The target is a bacterial transcriptional regulator of the BlaI/MecI/CopY family.

Target sequence: MGNFMDISKAEQEVMEKLWDQEDSIKQAQLLALFEADGKEWKRQTLNTFLSRLEEKGLVERKNRMVKAVYTREEYNYRQMKAAIDHMYEGRLSKFMAAFVKKNTINESEAKEVIRILEDS

Starting minibinder sequence: SREDYVREIYEDALRFKEKLARGEATNQDLLNAMVAFIRLYEKAGDYDPAIFIARFLLELLENVNEEAAELARRAIRRLERKRRAQ

A model of the two together, with the target as the first chain:
């Protein structure tokens, strides 16, 4: 589930740290956080992970500051969307369209949609 | 937790696909899935497919229940606003 955007365990750990910040953080401060957790990462090791995450569109860097592009919630939903799209082989919309074209629903079923939507 | 919530959505999607494969999916299964996928795509910030599915949902509800149809129209308008703001 967590690797549907194909990130490594180390890359996931970097993302978790970034999501714990309210805003961007200096790359040196980020390294210090990992050192405090007992990681023996060199600066260039962290830079490699950040570069990979940047290539994947998950991290952005400016003026030695680093931040996550998506919130933790946005990332989790994007991962789930990708997994579901893969599960349905990209044909989910086609299944829905075909069903709608060939079927009608009754009033009892429509009323249940009111309950499900809730935020009307 | 958020990991539990994401797992539940994935498991529901898998169960729905299995029901489709077995020919056991009901109209209610489809409606439940449509609403869940609309919400998923909205939360993922992918508004085009969310609107696409919401329009199918509206098509099913029109001429059956006007209150439900209006809720679907409100959802479409909300999604369109979010897409414009993106």
């Amino acid at each position: 589930m967590g690797n549907f955007m194909d990130i490594s365990k180390a890359e996931q750990e970097v993302m978790e740290k970034l999501w714990d910040q309210e805003d961007s953080i200096k790359q040196a401060q980020l390294l210090a956080l990992f050192e405090a957790d007992g990681k023996e990462w060199k600066r260039q090791t962290l830079n490699t992970f950040l570069s990979r995450l940047e290539e994947k569109g998950l991290v952005e860097r400016k003026n030695r500051m680093v931040k996550a592009v998506y919130t933790r919630e946005e990332y989790n939903y994007r991962q789930m969307k990708a997994a579901i799209d893969h599960m349905y082989e990209g044909r989910l919309s086609k299944f829905m369209a075909a069903f709608v074209k060939k079927n009608t629903i009754n009033e009892s079923e429509a009323k249940e949609v009111i309950r499900i939507l809730e935020d009307s | 937790s958020r990991e539990d919530y994401v797992r539940e959505i994935y498991e529901d999607a898998l169960r729905f696909k299995e029901k489709l494969a077995r020919g056991e999916a009901t109209n209610q299964d489809l409606l439940n899935a449509m609403v869940a996928f609309i919400r998923l795509y909205e939360k993922a910030g992918d508004y085009d497919p969310a609107i696409f599915i919401a329009r199918f949902l509206l098509e099913l509800l029109e001429n059956v229940n006007e209150e439900a149809a209006e809720l679907a129209r409100r959802a479409i308008r909300r999604l369109e606003r979010k897409r414009r703001a993106q």

All structures and outcomes described here are computed predictions, and none has been measured in an experiment.

Step 1. In the starting binder, D46 forms a salt bridge with target K81, L60 in helix 3 lies against target V100 and I105, and E67 meets target I114. What happens with D46→Q, L60→P and E67→Q together?

Result: The variant is predicted to bind far worse, and the starting design remains the current lead. No reliable bound arrangement emerges. Proline may disrupt helix 3 and glutamine cannot form the salt bridge, but the changes cannot be judged separately.

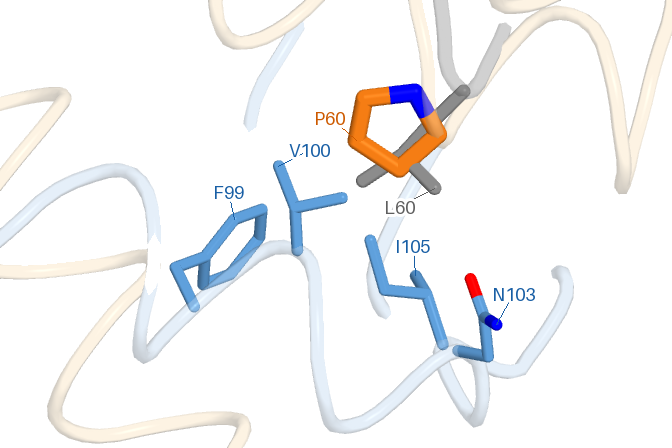
L60→P beside target F99, V100, N103 and I105, with the old side chain gray, the new one orange and target residues blue. The close-ups each come from a single predicted structure, whose polar contacts are dashed; the text counts only contacts that most of the models share.

Step 2. Binder G45, in the loop after helix 2, has no lasting contact with the target. What does G45→R do?

Result: The change is expected to enhance affinity and joins the current lead. Arginine hydrogen-bonds to the backbone of target V69, rests against Y70 and E74, and forms a salt bridge with E74. Its length and positive charge probably let it use a patch that glycine cannot reach.

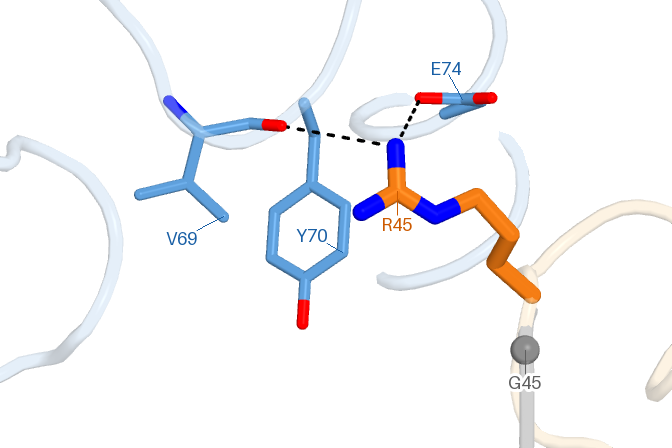
G45→R with target V69, Y70 and E74.

Step 3. In binder helix 1, V6 touches target M80 and A21 has no regular partner, while V35 in helix 2 meets target I116 and L117. How do V6→F, A21→E and V35→I fare?

Result: The modelled interface improves, and all three changes are carried forward. F6 adds target N76 and Y77, I35 adds target V113, and E21 stays unengaged. Binder I53 gains target M96, while binder R39 loses its contact with target S120. Fuller hydrophobic packing is a plausible cause, though no single change can be credited.

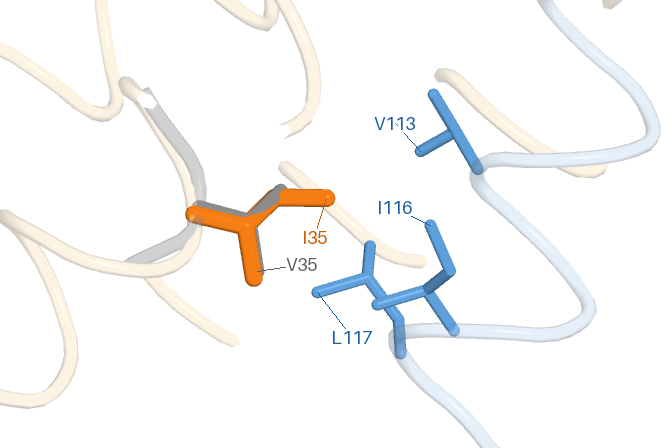
V35→I with target V113, I116 and L117.

Step 4. Binder K43 lies against target Y77, R45 engages target V69, Y70 and E74, and A72 in helix 4 grazes target L117. What follows from K43→R, R45→G and A72→V?

Result: This set is expected to reduce affinity and is dropped. R43 adds a hydrogen bond to target Y77 and V72 still grazes L117, but G45 only brushes target R78. Losing the arginine that helps in step 2 is the likeliest cause.

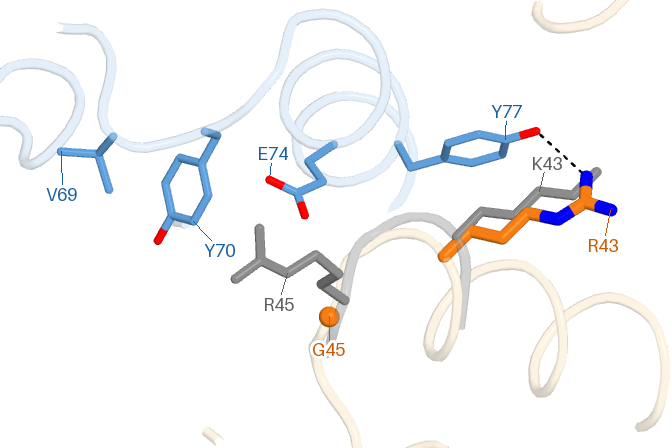
R45→G and K43→R with target V69, Y70, E74 and Y77.

Step 5. Binder K17 contacts target M87 and Y88, with a backbone hydrogen bond to Y88. Binder L30 touches target F99, and E67 sits against target I114, near the like-charged E118. What is the effect of K17→Y, L30→S and E67→R?

Result: The modelled interface deteriorates sharply, so the current lead stands. Y17 keeps target M87 but loses Y88, S30 still touches F99, and R67 forms a salt bridge with E118. Binder R45 loses its bond to target V69, and binder V64 leaves target N106. These losses may outweigh the new charge pair, but this step isolates no cause.

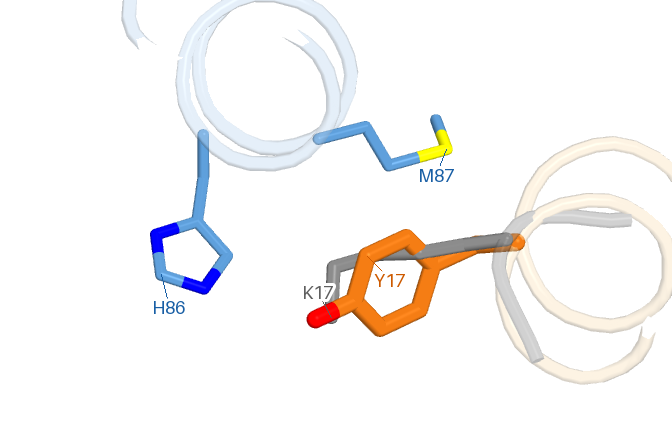
K17→Y with target H86 and M87, the old binder laid onto the new pose.

Step 6. The ring of binder F6, in helix 1, rests on target N76, Y77 and M80. How does F6→L compare?

Result: Predicted binding is about the same, and F6 stays. Leucine keeps target Y77 and M80 but not N76, while binder N65 gains target E107. A medium-sized hydrophobic side chain seems sufficient here.

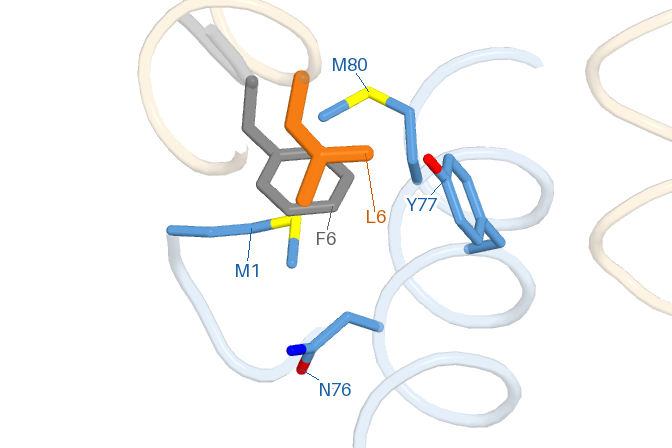
F6→L with target M1, N76, Y77 and M80.

Step 7. Binder D46, in the loop after helix 2, lies against target K81 and forms a salt bridge with it. What does D46→N do?

Result: The change is expected to reduce affinity greatly and is not kept. Asparagine makes no lasting target contact, and binder F37 loses target Y88. Since aspartate and asparagine are nearly the same size, the negative charge is probably what matters.

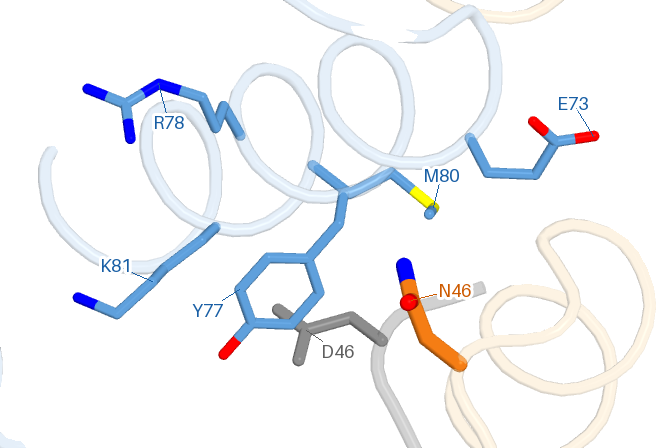
D46→N with target E73, Y77, R78, M80 and K81.

Step 8. Binder L30, in helix 2, touches target F99. What happens with L30→S alone?

Result: The design is predicted to bind better and becomes the current lead. Serine still meets F99. Binder F16 gains target M96 as binder I53 loses it, and binder N27 gains F99. A smaller side chain may let its neighbours settle closer. This also suggests that the loss in step 5 comes from the other changes or from the combination.

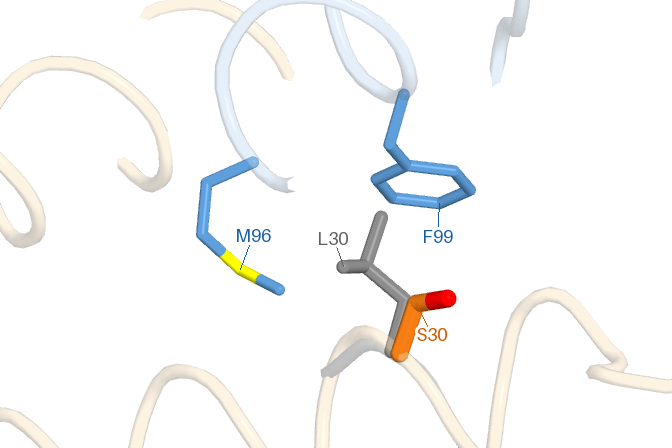
L30→S with target M96 and F99.

Step 9. Binder L60, in helix 3, sits among target F99, V100 and I105. How does L60→E fare?

Result: The modelled interface deteriorates, and leucine is retained. Glutamate keeps these neighbours and adds a hydrogen bond to the I105 backbone, while binder L31 loses target E109. Placing a charge among hydrophobic residues probably costs more than the bond repays.

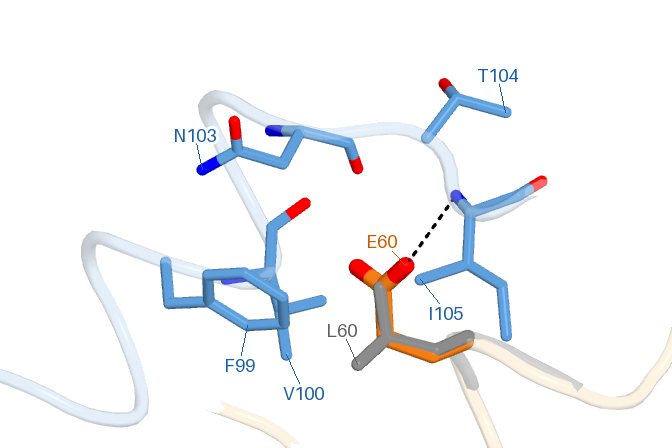
L60→E with target F99, V100, N103, T104 and I105.

Step 10. Binder F6 still contacts target N76, Y77 and M80. What comes of F6→M?

Result: Expected affinity is essentially unchanged, so the current lead keeps F6. Methionine reaches the same residues, although binder Y5 loses its hydrogen bond to target Y77. As with leucine, an aromatic ring appears unnecessary.

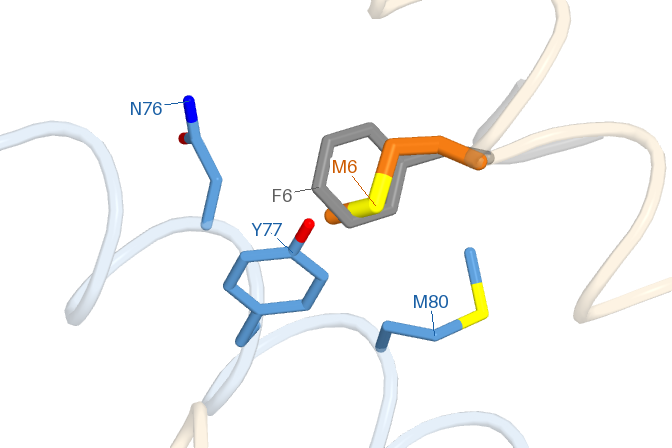
F6→M with target N76, Y77 and M80.

Step 11. At the end of helix 2, binder A44 nestles against target Y77, R78 and K81, with a backbone hydrogen bond to R78. What is the effect of A44→L?

Result: The variant is predicted to bind much worse and is set aside. Leucine keeps target Y77 and K81 but loses R78. Binder Y5 and L40 both leave Y77, though binder R2 gains a contact with target E73. The extra bulk probably wedges this part of the interface apart.

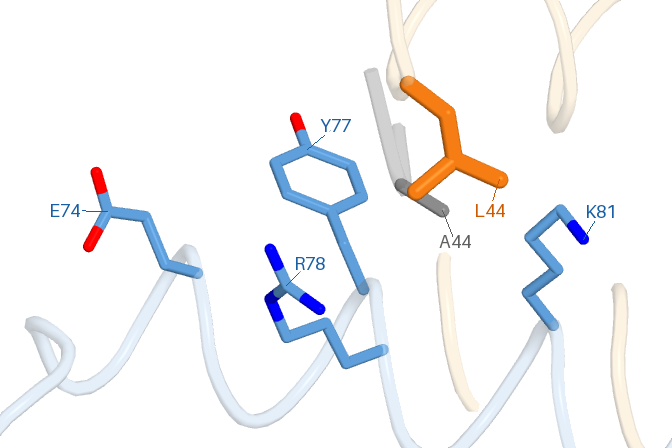
A44→L with target E74, Y77, R78 and K81.

Step 12. Binder Y41, in helix 2, lies along target K81 and hydrogen-bonds to target D85. How does Y41→W compare?

Result: The modelled interface is about as good as before, and Y41 stays. Tryptophan keeps K81 and trades the D85 bond for contact with target I84, while binder L40 loses K81. The added hydrophobic contact may roughly offset those losses.

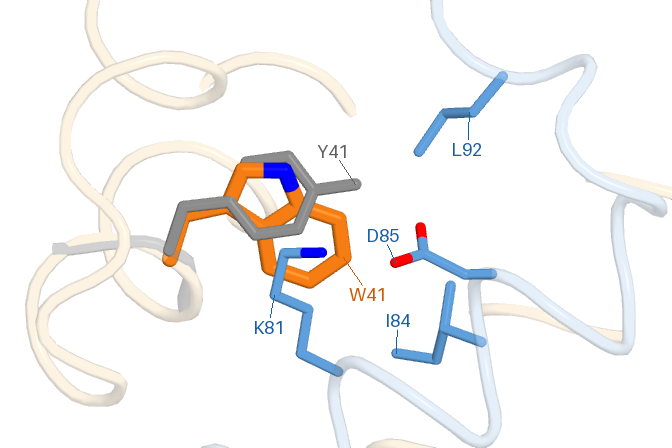
Y41→W with target K81, I84, D85 and L92.

Step 13. Binder I35, in helix 2, fits against target V113, I116 and L117. What does I35→W do?

Result: A large drop in affinity is predicted, so isoleucine remains. Tryptophan touches target I116, L117 and S120 but not V113, and binder R39 loses its hydrogen bond to the I116 backbone. The ring seems too large to sit where isoleucine does.

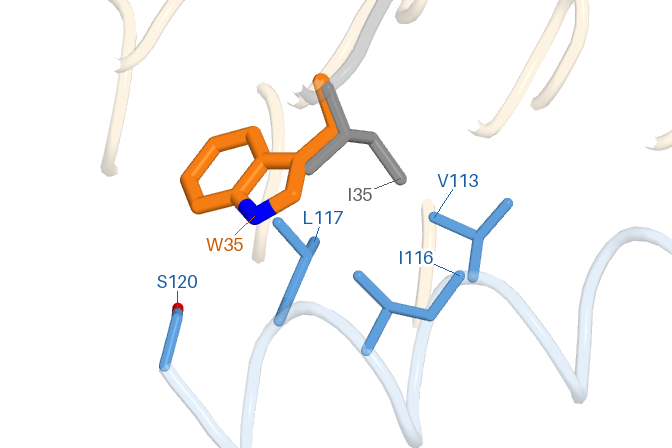
I35→W with target V113, I116, L117 and S120.

Step 14. Binder A13, in helix 1, faces target I84 and M87 and makes a backbone hydrogen bond to target Y88. What follows from A13→K?

Result: The design is predicted to bind far worse and is discarded. Lysine keeps all those contacts, while binder F37 gains target M96 and binder Y41 gains target L92, so the contacts do not explain the outcome. One possibility is the cost of burying a long, charged side chain in a hydrophobic spot.

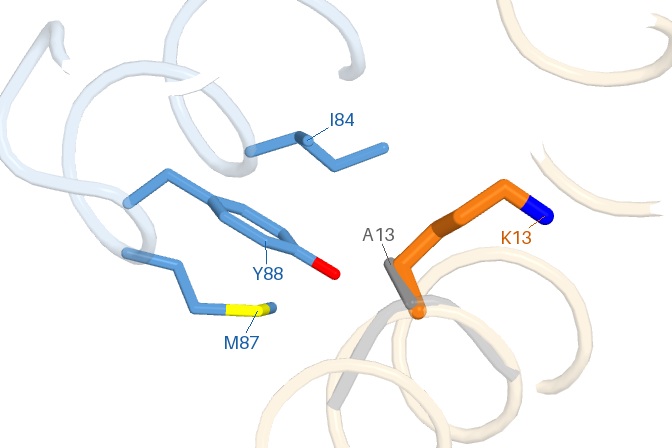
A13→K with target I84, M87 and Y88.

Step 15. Binder L31, in helix 2, reaches target I105, E109 and V113. How does L31→A fare?

Result: The modelled interface deteriorates severely, and L31 is kept. Alanine merely grazes V113. Binder N27 loses its hydrogen bond and packing with target E109, and binder F56 loses target V100. New contacts from binder Q28 to target E109 and binder L60 to target T104 apparently cannot make up for the missing hydrophobic bulk.

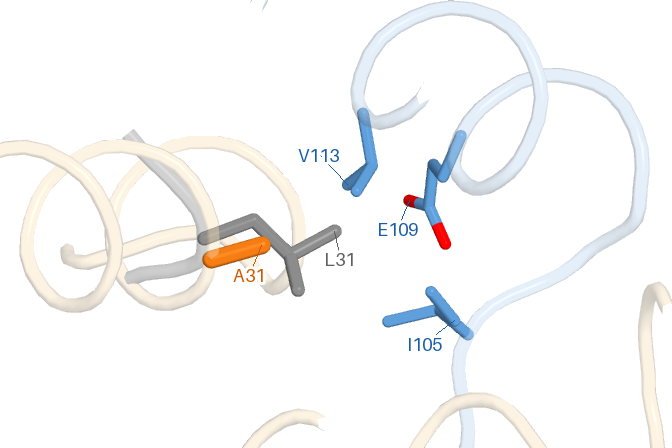
L31→A with target I105, E109 and V113.

Step 16. With binder L31 again set against target I105, E109 and V113, what happens with L31→Q?

Result: The change is expected to reduce affinity greatly, and the current lead is unchanged. The binder can no longer be placed reliably on the target. Glutamine is close to leucine in size but polar, so, taken with alanine, it suggests that this position needs both bulk and hydrophobicity.

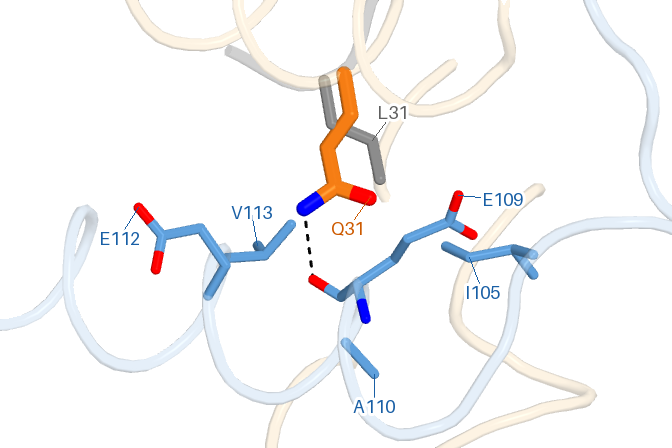
L31→Q with target I105, E109, A110, E112 and V113.

Step 17. Binder E67, in helix 4, touches target I114 and lies near the negatively charged target E118. What is the effect of E67→P?

Result: Predicted binding holds roughly level, and E67 stays. Proline only skims I114, but it removes the like-charge pairing, and these effects may cancel. The position is also near the start of its helix, where proline is usually easier to accommodate.

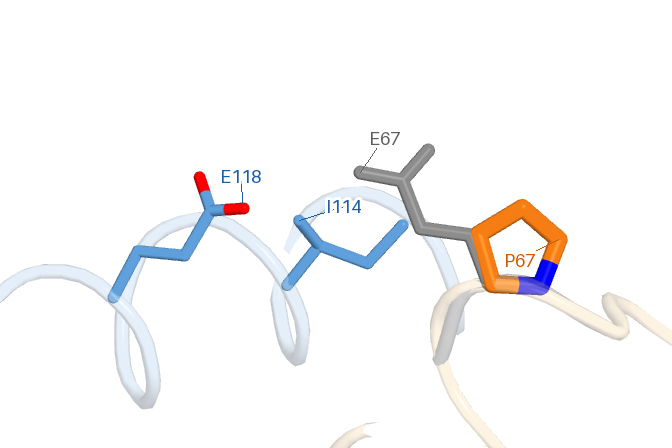
E67→P with target I114 and E118.

Step 18. Binder S30 meets target F99, K43 meets target Y77, and R45 engages target V69, Y70 and E74. What comes of S30→F, K43→F and R45→Q?

Result: The combination is predicted to bind much worse and is not adopted. F30 adds target M96 and F43 keeps Y77, but Q45 only brushes E74. Binder Y5 loses its bond to target Y77, binder L40 trades Y77 for I84, and binder M34 loses F99. Losing R45 and restoring bulk at position 30 are plausible causes given steps 2 and 8, though neither is isolated here.

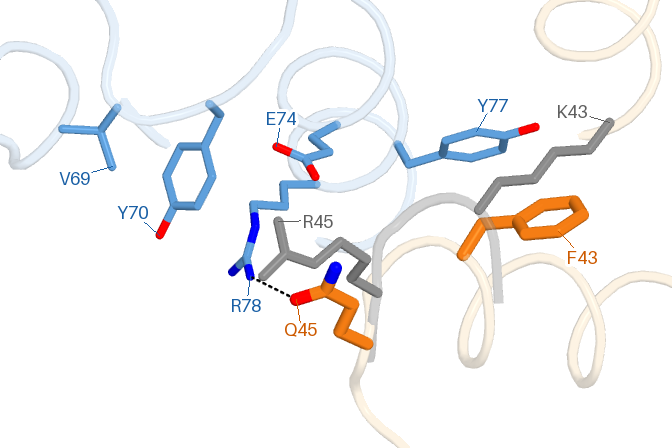
R45→Q and K43→F with target V69, Y70, E74, Y77 and R78.

Step 19. Binder Y5 and K43 both lie against target Y77, with Y5 also hydrogen-bonding to it, and binder Q28 touches target E112. How do Y5→V, Q28→N and K43→V fare?

Result: The modelled interface deteriorates sharply, and none of the changes is kept. V5 has no lasting contact, N28 just grazes target E109, and V43 touches target E73 and Y77. Binder R2 loses its salt bridge to target E73, while binder F37 and Y41 gain target M96 and L92, respectively. The shorter side chains at 5 and 28 may fall short of their partners, but the blame cannot be divided.

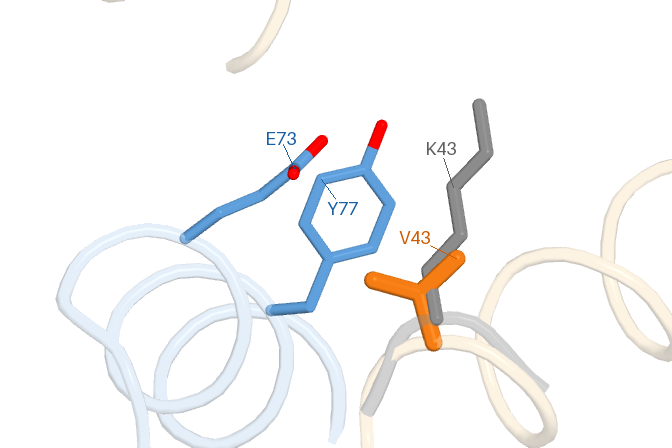
K43→V with target E73 and Y77.

The best design overall is the one from step 8. It carries V6→F, A21→E, L30→S, V35→I and G45→R, and it is predicted to bind far better than the start, with a confidently modelled interface.

Final sequence: SREDYFREIYEDALRFKEKLERGEATNQDSLNAMIAFIRLYEKARDYDPAIFIARFLLELLENVNEEAAELARRAIRRLERKRRAQ

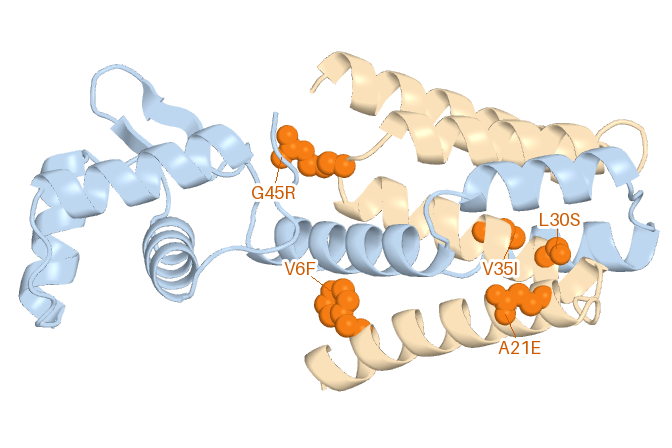
The whole final complex, with the target pale blue, the binder pale orange and the side chains that differ from the start as orange spheres.

The predictions favor a binder that covers this target's hydrophobic surfaces with side chains of matching size. That means leucine at binder position 31 against target I105 and V113, isoleucine at 35 against target V113, I116 and L117, and leucine at 60 against target F99, V100 and I105. Small residues are favored at other binder positions: alanine at 13 and 44, and serine at 30.

In the loop after helix 2, the predictions favor complementary charges, with binder R45 paired to target E74 and binder D46 to target K81. Binder Y5 and K17, which meet target Y77 and Y88, also look worth keeping, although they are only changed alongside other residues. There is more freedom at binder position 6 (phenylalanine, leucine or methionine), 41 (tyrosine or tryptophan) and 67 (glutamate or proline).

The predictions argue against removing either loop charge, shrinking position 31 or making it polar, crowding 35 or 44, and placing lysine at 13 or glutamate at 60. An added hydrogen bond or salt bridge does not ensure better predicted binding, and it seems most useful when the existing hydrophobic fit is left intact.